# Side-chain swaps in a minibinder against D,D-heptose 1,7-bisphosphate phosphatase

The starting design is a 65-residue minibinder that lays its second helix across the target, D,D-heptose 1,7-bisphosphate phosphatase from Bacteroidota, while its first helix meets a loop. All structures and binding effects described here are computed, not measured.

Target sequence (possibly one domain of the enzyme): MGLSNWGVNQEWTLFLDRDGVINERIFGGYVLRWEEFHFLPGVIDGLAYIEGKIGRIIVVTNQQCVALGKISREDVERIHDLMRAEIERQGGRVNAVYTAIERKGDRLSRRKPHASMALEAQRDFPEIDFAKSIMVGDTDTDLQFGQALGMRTVLIESEERVTVRADFRCKSLNTFLSAL

Starting design: MTEREERITALAEALLSALERRRASSDVSPAEKRRLFLAESQVILILYMVRQRAERRARRRRAAQ

Folding the sequences together gives this model.
Amino acid sequence: MGLSNWGVNQEWTLFLDRDGVINERIFGGYVLRWEEFHFLPGVIDGLAYIEGKIGRIIVVTNQQCVALGKISREDVERIHDLMRAEIERQGGRVNAVYTAIERKGDRLSRRKPHASMALEAQRDFPEIDFAKSIMVGDTDTDLQFGQALGMRTVLIESEERVTVRADFRCKSLNTFLSAL
Amino acid sequence: MTEREERITALAEALLSALERRRASSDVSPAEKRRLFLAESQVILILYMVRQRAERRARRRRAAQ
């Protein structure tokens, strides 16, 4: 079950949701401390495996816990620094993390499904071609984010109800990365 | 925010409203709805960047006091 017909190579960009893709989702809550951040099985190894096979790895995450006053922007950034450090220590990489800290329902929100964080990434990495990009997520919002830009979409199956169709579905990020 | 930043913000917010109204119209094709949504996403990013610049400037002023 390979995805070789997608032609993934160094021209391609991988966009990843954080919660439910990289780390265990806290249903009904938020990751508010590094001690609550737990990598999902195989994620670290999967990211190390694809190192050198894809050109960029970008995390795009909605974190309204900041707007709700449950955690500071600086502390979310520290969690992301620690996440990247552990991925890098094990041989993988994440080139950048984009975090929407606005409240759900805020009209001026950069939150997915708005494409704003991907557009911001393209400013920082001008070589990003969305037609040669993949969005991996576990919600309708993630899939809509990728589809608005013409990305390939991957659904990580979970307890979330998802009605938007994805181009590929699997149980984990590592399963997907292994099929590349 | 500076006066220029306020003017950019006002114009961008007016544009965002117009794009949202156009995308909500029943006579707009799915392809055009996607293009309008992307334009909205870009305007939102511009507004965010203006705000971030102003916030960084304010933080520097407080730290210097």
């Amino acid at each position: 079950m390979g995805l070789s017909n997608w032609g993934v190579n160094q021209e391609w960009t991988l966009f990843l949701d954080r919660d439910g893709v990289i780390n265990e989702r806290i249903f009904g809550g938020y990751v508010l401390r590094w001690e609550e951040f737990h990598f999902l099985p195989g994620v670290i190894d999967g990211l190390a495996y694809i190192e050198g096979k894809i050109g960029r790895i970008i995390v795009v995450t909605n974190q309204q816990c900041v707007a709700l006053g449950k955690i500071s922007r600086e502390d979310v950034e520290r969690i992301h620094d620690l996440m990247r450090a552990e991925i890098e220590r094990q041989g993988g990489r994440v080139n950048a993390v984009y975090t929407a800290i606005e409240r759900k329902g805020d009209r001026l929100s950069r939150r997915k499904p708005h494409a704003s964080m991907a557009l911001e990434a393209q400013r920082d990495f001008p070589e990003i071609d969305f037609a040669k990009s993949i969005m991996v997520g576990d919600t309708d919002t993630d899939l809509q984010f990728g589809q608005a830009l013409g990305m390939r979409t991957v659904l990580i199956e979970s307890e979330e109800r998802v009605t938007v169709r994805a181009d590929f579905r699997c149980k984990s990020l590592n399963t997907f990365l292994s099929a590349l | 925010m500076t006066e220029r930043e306020e003017r950019i913000t006002a114009l961008a917010e007016a544009l965002l409203s117009a794009l949202e109204r156009r995308r909500a119209s029943s006579d707009v094709s799915p392809a055009e709805k996607r293009r309008l949504f992307l334009a909205e996403s870009q305007v939102i990013l511009i507004l965010y960047m203006v705000r971030q610049r102003a916030e960084r400037r304010a933080r520097r002023r407080r730290a210097a006091q």

On binder helix 2, Arg34, Phe37 and Leu38 gather around target Ala148, and Ser41 hydrogen-bonds to target His114, Ala115 and Ser116. Binder Gln42, Leu45 and Met49 cover the target helix bearing Leu119, Glu120 and Arg123. Binder Ile44 and Tyr48 lie against target Arg110, and Glu55 pairs with target Arg73. From helix 1, Ser17 and Glu20 engage target Arg107.

Each design is built from and compared with the reference, the best design so far, which is initially the starting design. Residues numbered up to 65 are the binder's, and all higher numbers are the target's.

Design 1. Binding-wise, the Y48Q/R51W variant is predicted to be severely impaired. In the reference, Tyr48 rests against target Arg110 and Arg51 only grazes Leu108. The variant cannot be placed reliably, so its contacts are unknown. Losing an aromatic face beside the arginine may matter, as may the bulk of tryptophan.

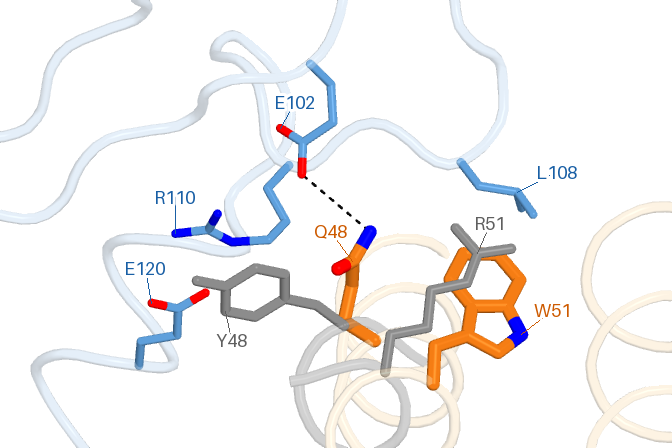
Y48Q/R51W near target Glu102, Leu108, Arg110 and Glu120, with old side chains gray, new ones orange and target residues blue. Here and below, any dashes link polar atoms that lie close in one sampled model; the text goes by what most predictions agree on, which may be fewer bonds.

Design 2. L38A/E55Y — predicted call: no appreciable difference. Alanine only brushes target Ala148 and Leu149, which Leu38 covers, and binder Arg34 leaves Ala148. Tyr55 gives up the salt bridge to target Arg73, but binder Arg59 also ceases to sit near that like charge. Relief of repulsion may offset the losses, or these contacts may contribute little. The reference stands.

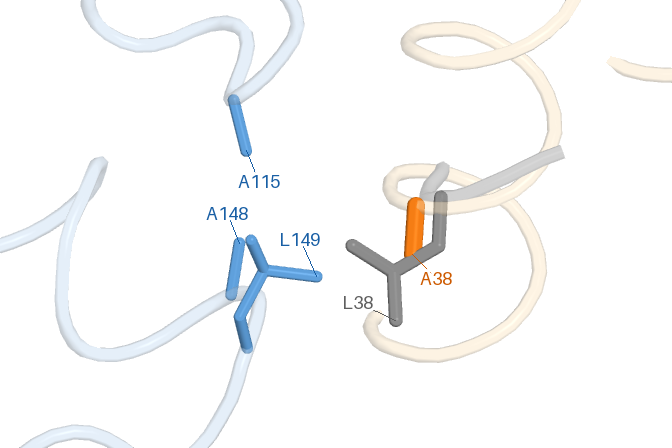
L38A beside target Ala115, Ala148 and Leu149.

Design 3. In silico, T9I/Q42E should raise affinity for the target. Glu42 keeps the contact that glutamine makes with target Leu119 and adds a salt bridge to Arg123. Position 9 has no lasting target contact with either side chain. Adding a complementary charge at nearly constant size is the likelier explanation, although the swaps are not tested separately. This design becomes the reference.

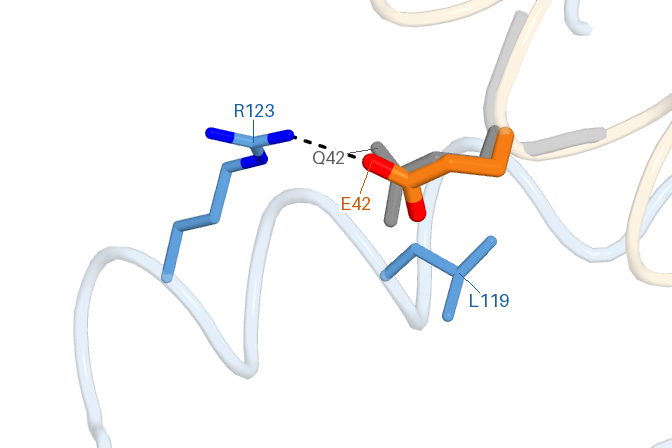
Q42E with target Leu119 and Arg123.

Design 4. For binding, the L45F/M49I variant is modelled as much weaker. Phe45 still touches target Leu119, Glu120 and Arg123, and Ile49 still touches Arg123, but the binder shifts. It loses the Glu20 salt bridge to Arg107, the Ser41 hydrogen bond to His114 and the Leu38 contact with Ala148. A larger ring or a β-branched side chain may prevent the helix from seating as before.

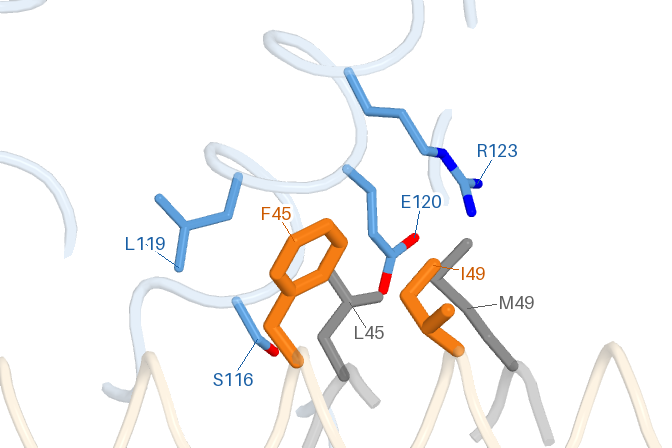
L45F/M49I against target Ser116, Leu119, Glu120 and Arg123.

Design 5. L38M/S41A — computed call: far worse. Lacking a hydroxyl, Ala41 loses the hydrogen bonds to target His114 and the Ala115 backbone, though its own backbone still bonds to Ser116. Met38 trades Ala148 for Leu119, and binder Phe37 loses Pro113. The missing polar anchor is a plausible cause, but the methionine may share responsibility.

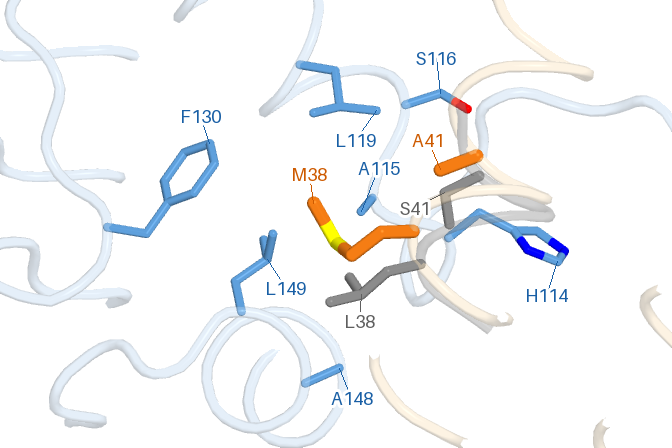
L38M/S41A among target His114, Ala115, Ser116, Leu119, Ala148 and Leu149.

Design 6. In silico, L16D/F37Y should sharply lower affinity. Asp16 turns a packing contact with target Arg107 into a salt bridge and also reaches Leu108. Tyr37 gains a hydrogen bond to the His114 backbone but loses the contact Phe37 makes with Ala148. The contacts do not readily explain so large a drop; the new polar bonds may not repay the cost of stripping water from these groups.

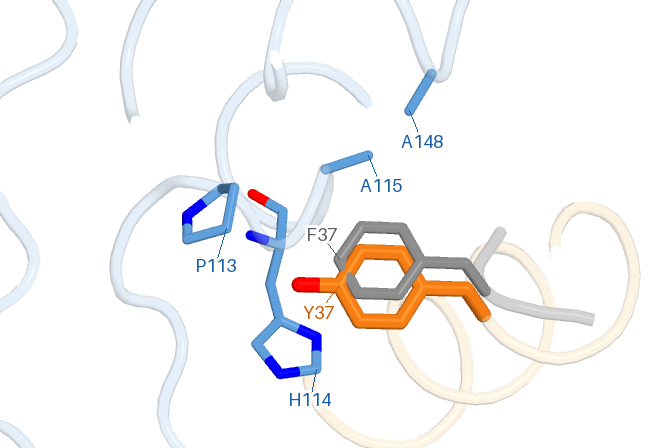
F37Y beside target Pro113, His114, Ala115 and Ala148.

Design 7. Binding-wise, the R34L/L38K variant is expected to be impaired. Leu34 only skims target Gln147 and Ala148, whereas Arg34 lies against Ala148. Lys38 keeps Leu149 but loses Ala148, and the binder's Glu42 no longer pairs with Arg123. A charged lysine probably suits this nonpolar patch poorly.

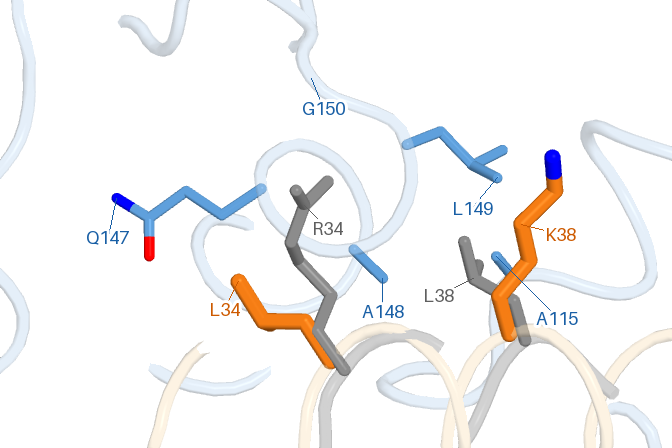
R34L/L38K near target Gln147, Ala148 and Leu149.

Design 8. R34Y/I46L — predicted call: far worse. In the reference, Arg34 contacts target Ala148 and Ile46 hardly reaches Arg123. No dependable placement emerges for the variant. Since the swap at 46 is conservative and peripheral, a rigid ring at 34 is the more likely obstacle, though no contacts are available to confirm this.

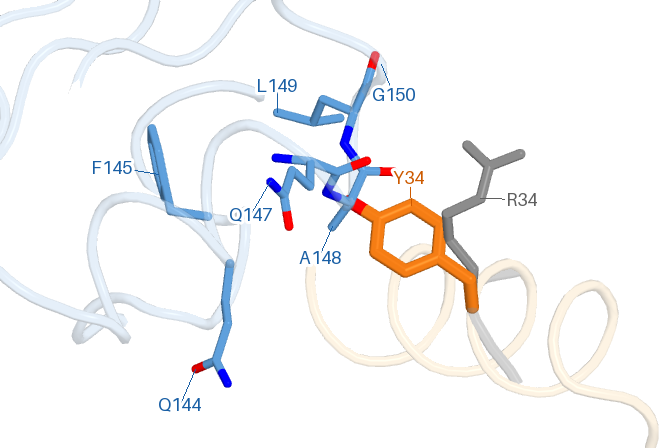
R34Y, laid onto the earlier design's pose, near target Gln144, Gln147, Ala148 and Leu149.

Design 9. In silico, L45Y/Y48H should greatly reduce affinity. Tyr45 meets the same target residues as leucine, and His48 keeps Arg110 while adding Glu120. However, binder Ser41 loses its hydrogen bonds to His114 and Ser116, and Glu42 loses its bridge to Arg123. As in design 4, a ring at 45 coincides with disruption at Ser41, suggesting that extra bulk here disturbs the neighboring helical turn.

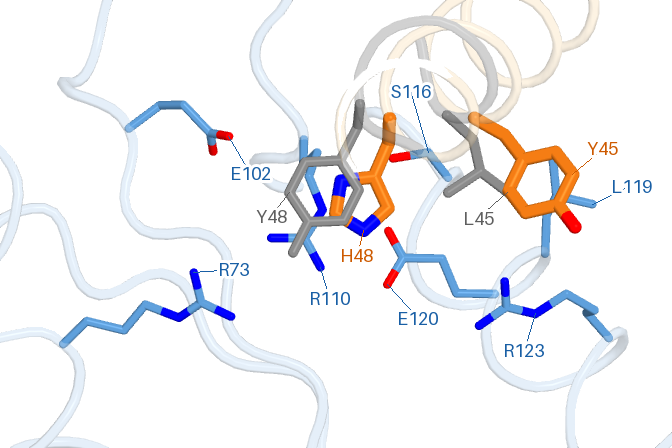
L45Y/Y48H with target Arg110, Leu119, Glu120 and Arg123.

Design 10. Binding of the E13K/I46E variant is predicted to improve. Glu46 forms a salt bridge with target Arg123, which isoleucine scarcely reaches, placing a second carboxylate by this arginine one turn from Glu42. Position 13 bonds to target Arg107 through its backbone both before and after the swap. The new bridge is the visible gain, although a contribution from Lys13 cannot be excluded. Both swaps enter the reference.

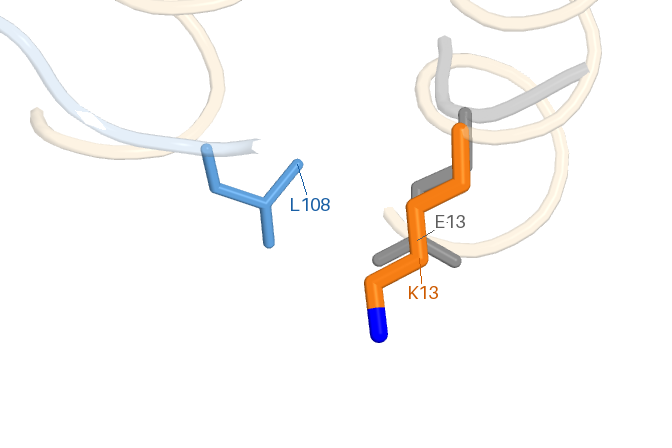
E13K beside target Leu108.

Design 11. S41G/E46D — modelled call: worse. Gly41 retains only the backbone hydrogen bond to target Ser116, giving up the serine's bonds and packing with His114 and Ala115. Asp46 still pairs with Arg123. Binder Phe37 gains contacts with Ala115 and Leu149, but Arg34 and Leu38 both leave Ala148. With the salt bridge preserved, the lost hydroxyl and glycine's weak helix propensity are the likelier causes.

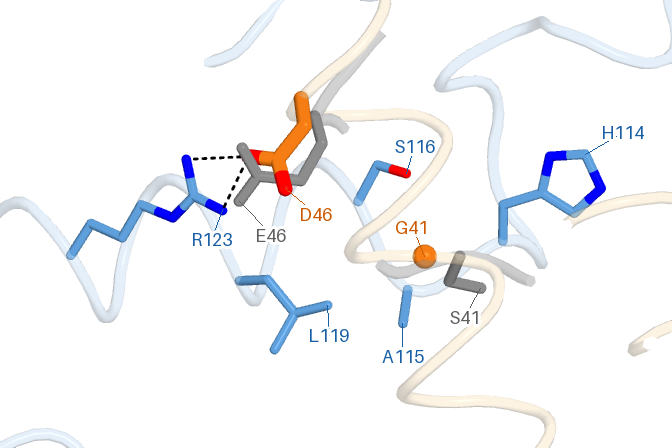
S41G/E46D with target His114, Ala115, Ser116 and Arg123.

Design 12. In silico, K13N/F37G should lower affinity substantially. Removing the Phe37 ring leaves that position with no persistent contact, uncovering target Pro113, His114 and part of Ala148. Asn13 loses the backbone bond to Arg107 and only brushes the loop, although binder Leu16 now meets Arg107. The loss of buried hydrophobic surface at 37 probably dominates.

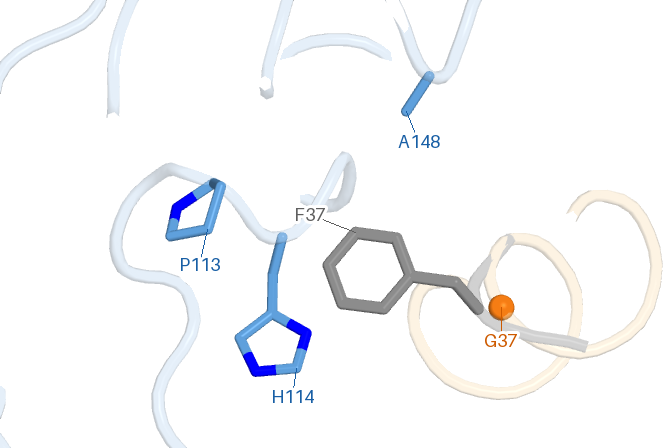
F37G beside target Pro113, His114 and Ala148.

Design 13. Binding-wise, the A12L/R34N variant is computed to be improved. Asn34 keeps the contact with target Ala148 and adds a hydrogen bond to its backbone, a role that suits a short amide. Position 12 stays clear of the target. Elsewhere, binder Tyr48 gains a hydrogen bond to Arg73, Leu16 settles against Arg107 and Glu42 against Leu119. Asn34 offers the more direct explanation, but Leu12 could act indirectly. This design is the new reference.

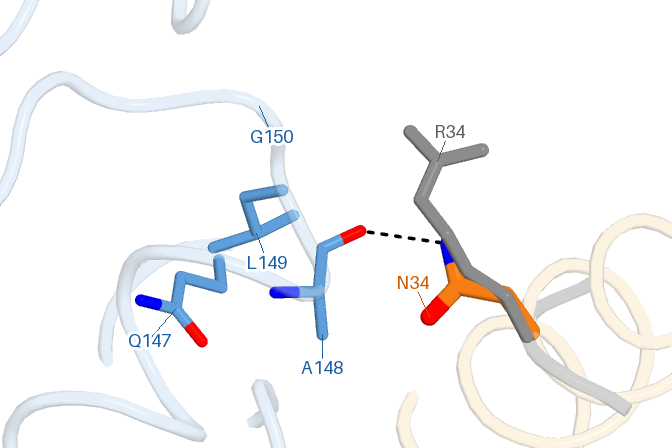
R34N near target Gln147, Ala148, Leu149 and Gly150.

Design 14. F37T/L45M — predicted call: much worse. Thr37 fails to hold any of the phenylalanine's contacts with target Pro113, His114 and Ala148. Met45 keeps the leucine's partners and adds Ser116, yet binder Asn34, Ser41 and Glu42 each lose packing. The result echoes design 12 and suggests that a small side chain cannot fill the site at 37; the methionine's share is unresolved.

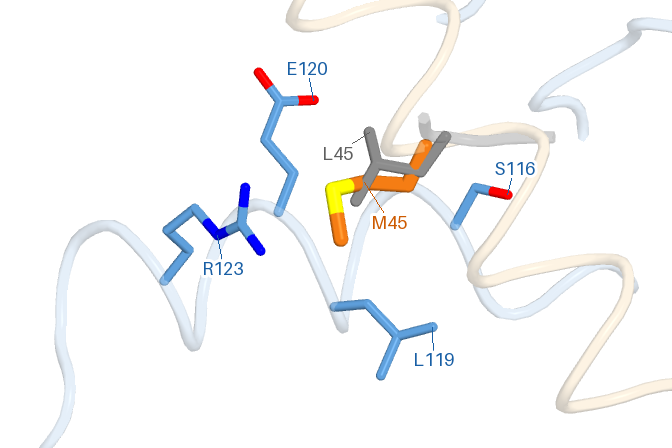
L45M against target Ser116, Leu119, Glu120 and Arg123.

Design 15. In silico, N34I/L38N should lower affinity for the target. Ile34 touches target Ala148 but has no side-chain donor for its backbone. Asn38 supplies such a hydrogen bond instead, while giving up Leu149. Moving the amide one turn along the helix thus appears to be a poor substitute for asparagine at 34 with leucine at 38.

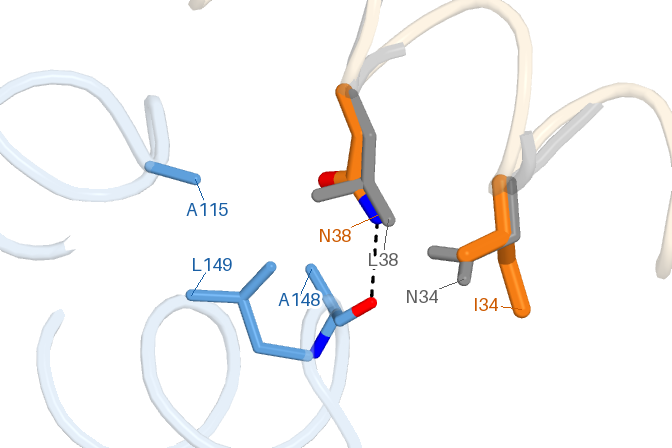
N34I/L38N with target Ala115, Ala148 and Leu149.

Design 16. The E20D/L38K variant is predicted to bind far more weakly. Shorter by one methylene, Asp20 loses the salt bridge to target Arg107, and binder Leu16 also leaves that arginine. Lys38 again keeps Leu149 and loses Ala148. The drop exceeds that of design 7, which also carries Lys38, hinting that the reach of Glu20 matters, although the references and accompanying swaps differ.

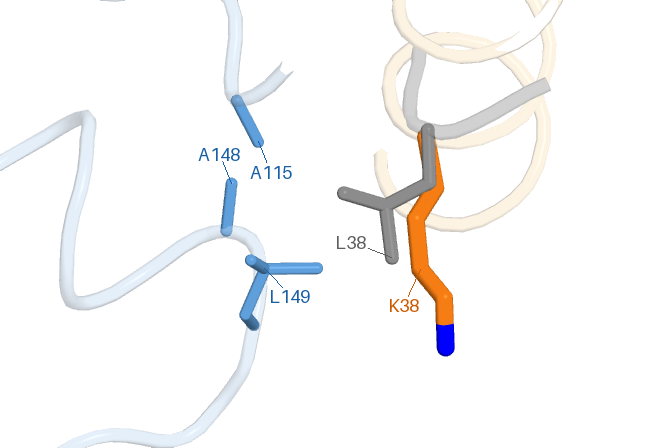
L38K beside target Ala115, Ala148 and Leu149.

Design 17. F37M/L38P — computed call: far worse. The swaps replace the side chains that together cover target Pro113, His114, Ala148 and Leu149, and the variant's position on the target is uncertain. Proline lacks a backbone NH and probably distorts helix 2, while methionine lacks the flat face of phenylalanine.

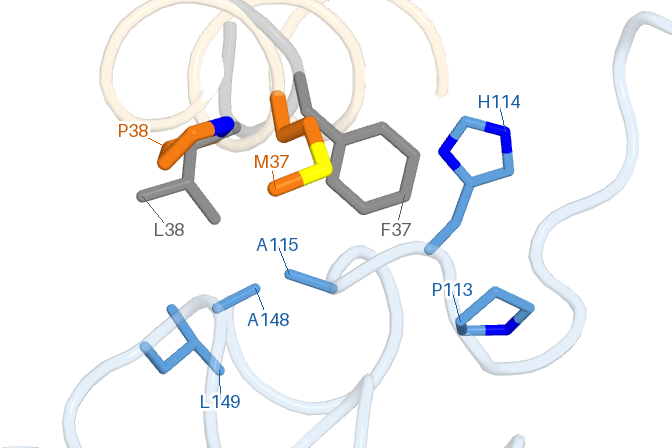
F37M/L38P, laid onto the earlier design's pose, near target Pro113, His114, Ala148 and Leu149.

The best design overall is design 13, which carries T9I/A12L/E13K/R34N/Q42E/I46E. It is predicted to bind far better than the starting design, and its interface is modelled with confidence.

Final design: MTEREERIIALLKALLSALERRRASSDVSPAEKNRLFLAESEVILELYMVRQRAERRARRRRAAQ

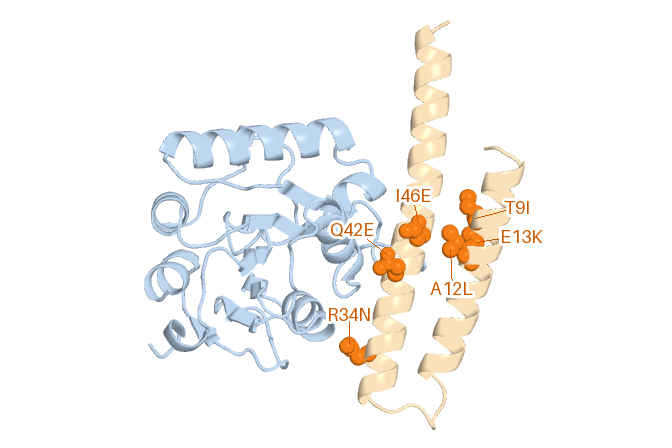
The final complex, with the target pale blue, the binder pale orange and side chains that differ from the start shown as orange spheres.

Because every design pairs its swaps, preferences at single positions remain inferences. At the center of the interface, the predictions favor phenylalanine at binder position 37 against target Pro113, His114 and Ala148, serine at 41 to bond with the His114–Ser116 stretch, and leucine at 45 over Leu119, Glu120 and Arg123. Every design that replaces one of these is predicted to be worse. Tyrosine is also favored at 48, beside target Arg110 and Arg73. Leucine suits position 38, although alanine is tolerated there alongside E55Y.

Around this core, the predictions favor well-placed polar groups: asparagine at 34 for the target's Ala148 backbone, glutamates at 42 and 46 for Arg123, and a glutamate at 20 that reaches Arg107 together with Leu16 and Ser17. They disfavor small side chains at 37, loss of the hydroxyl at 41, aromatic rings at 34 or 45, and lysine or proline at 38. New hydrogen bonds or salt bridges appear most useful when the existing packing is preserved.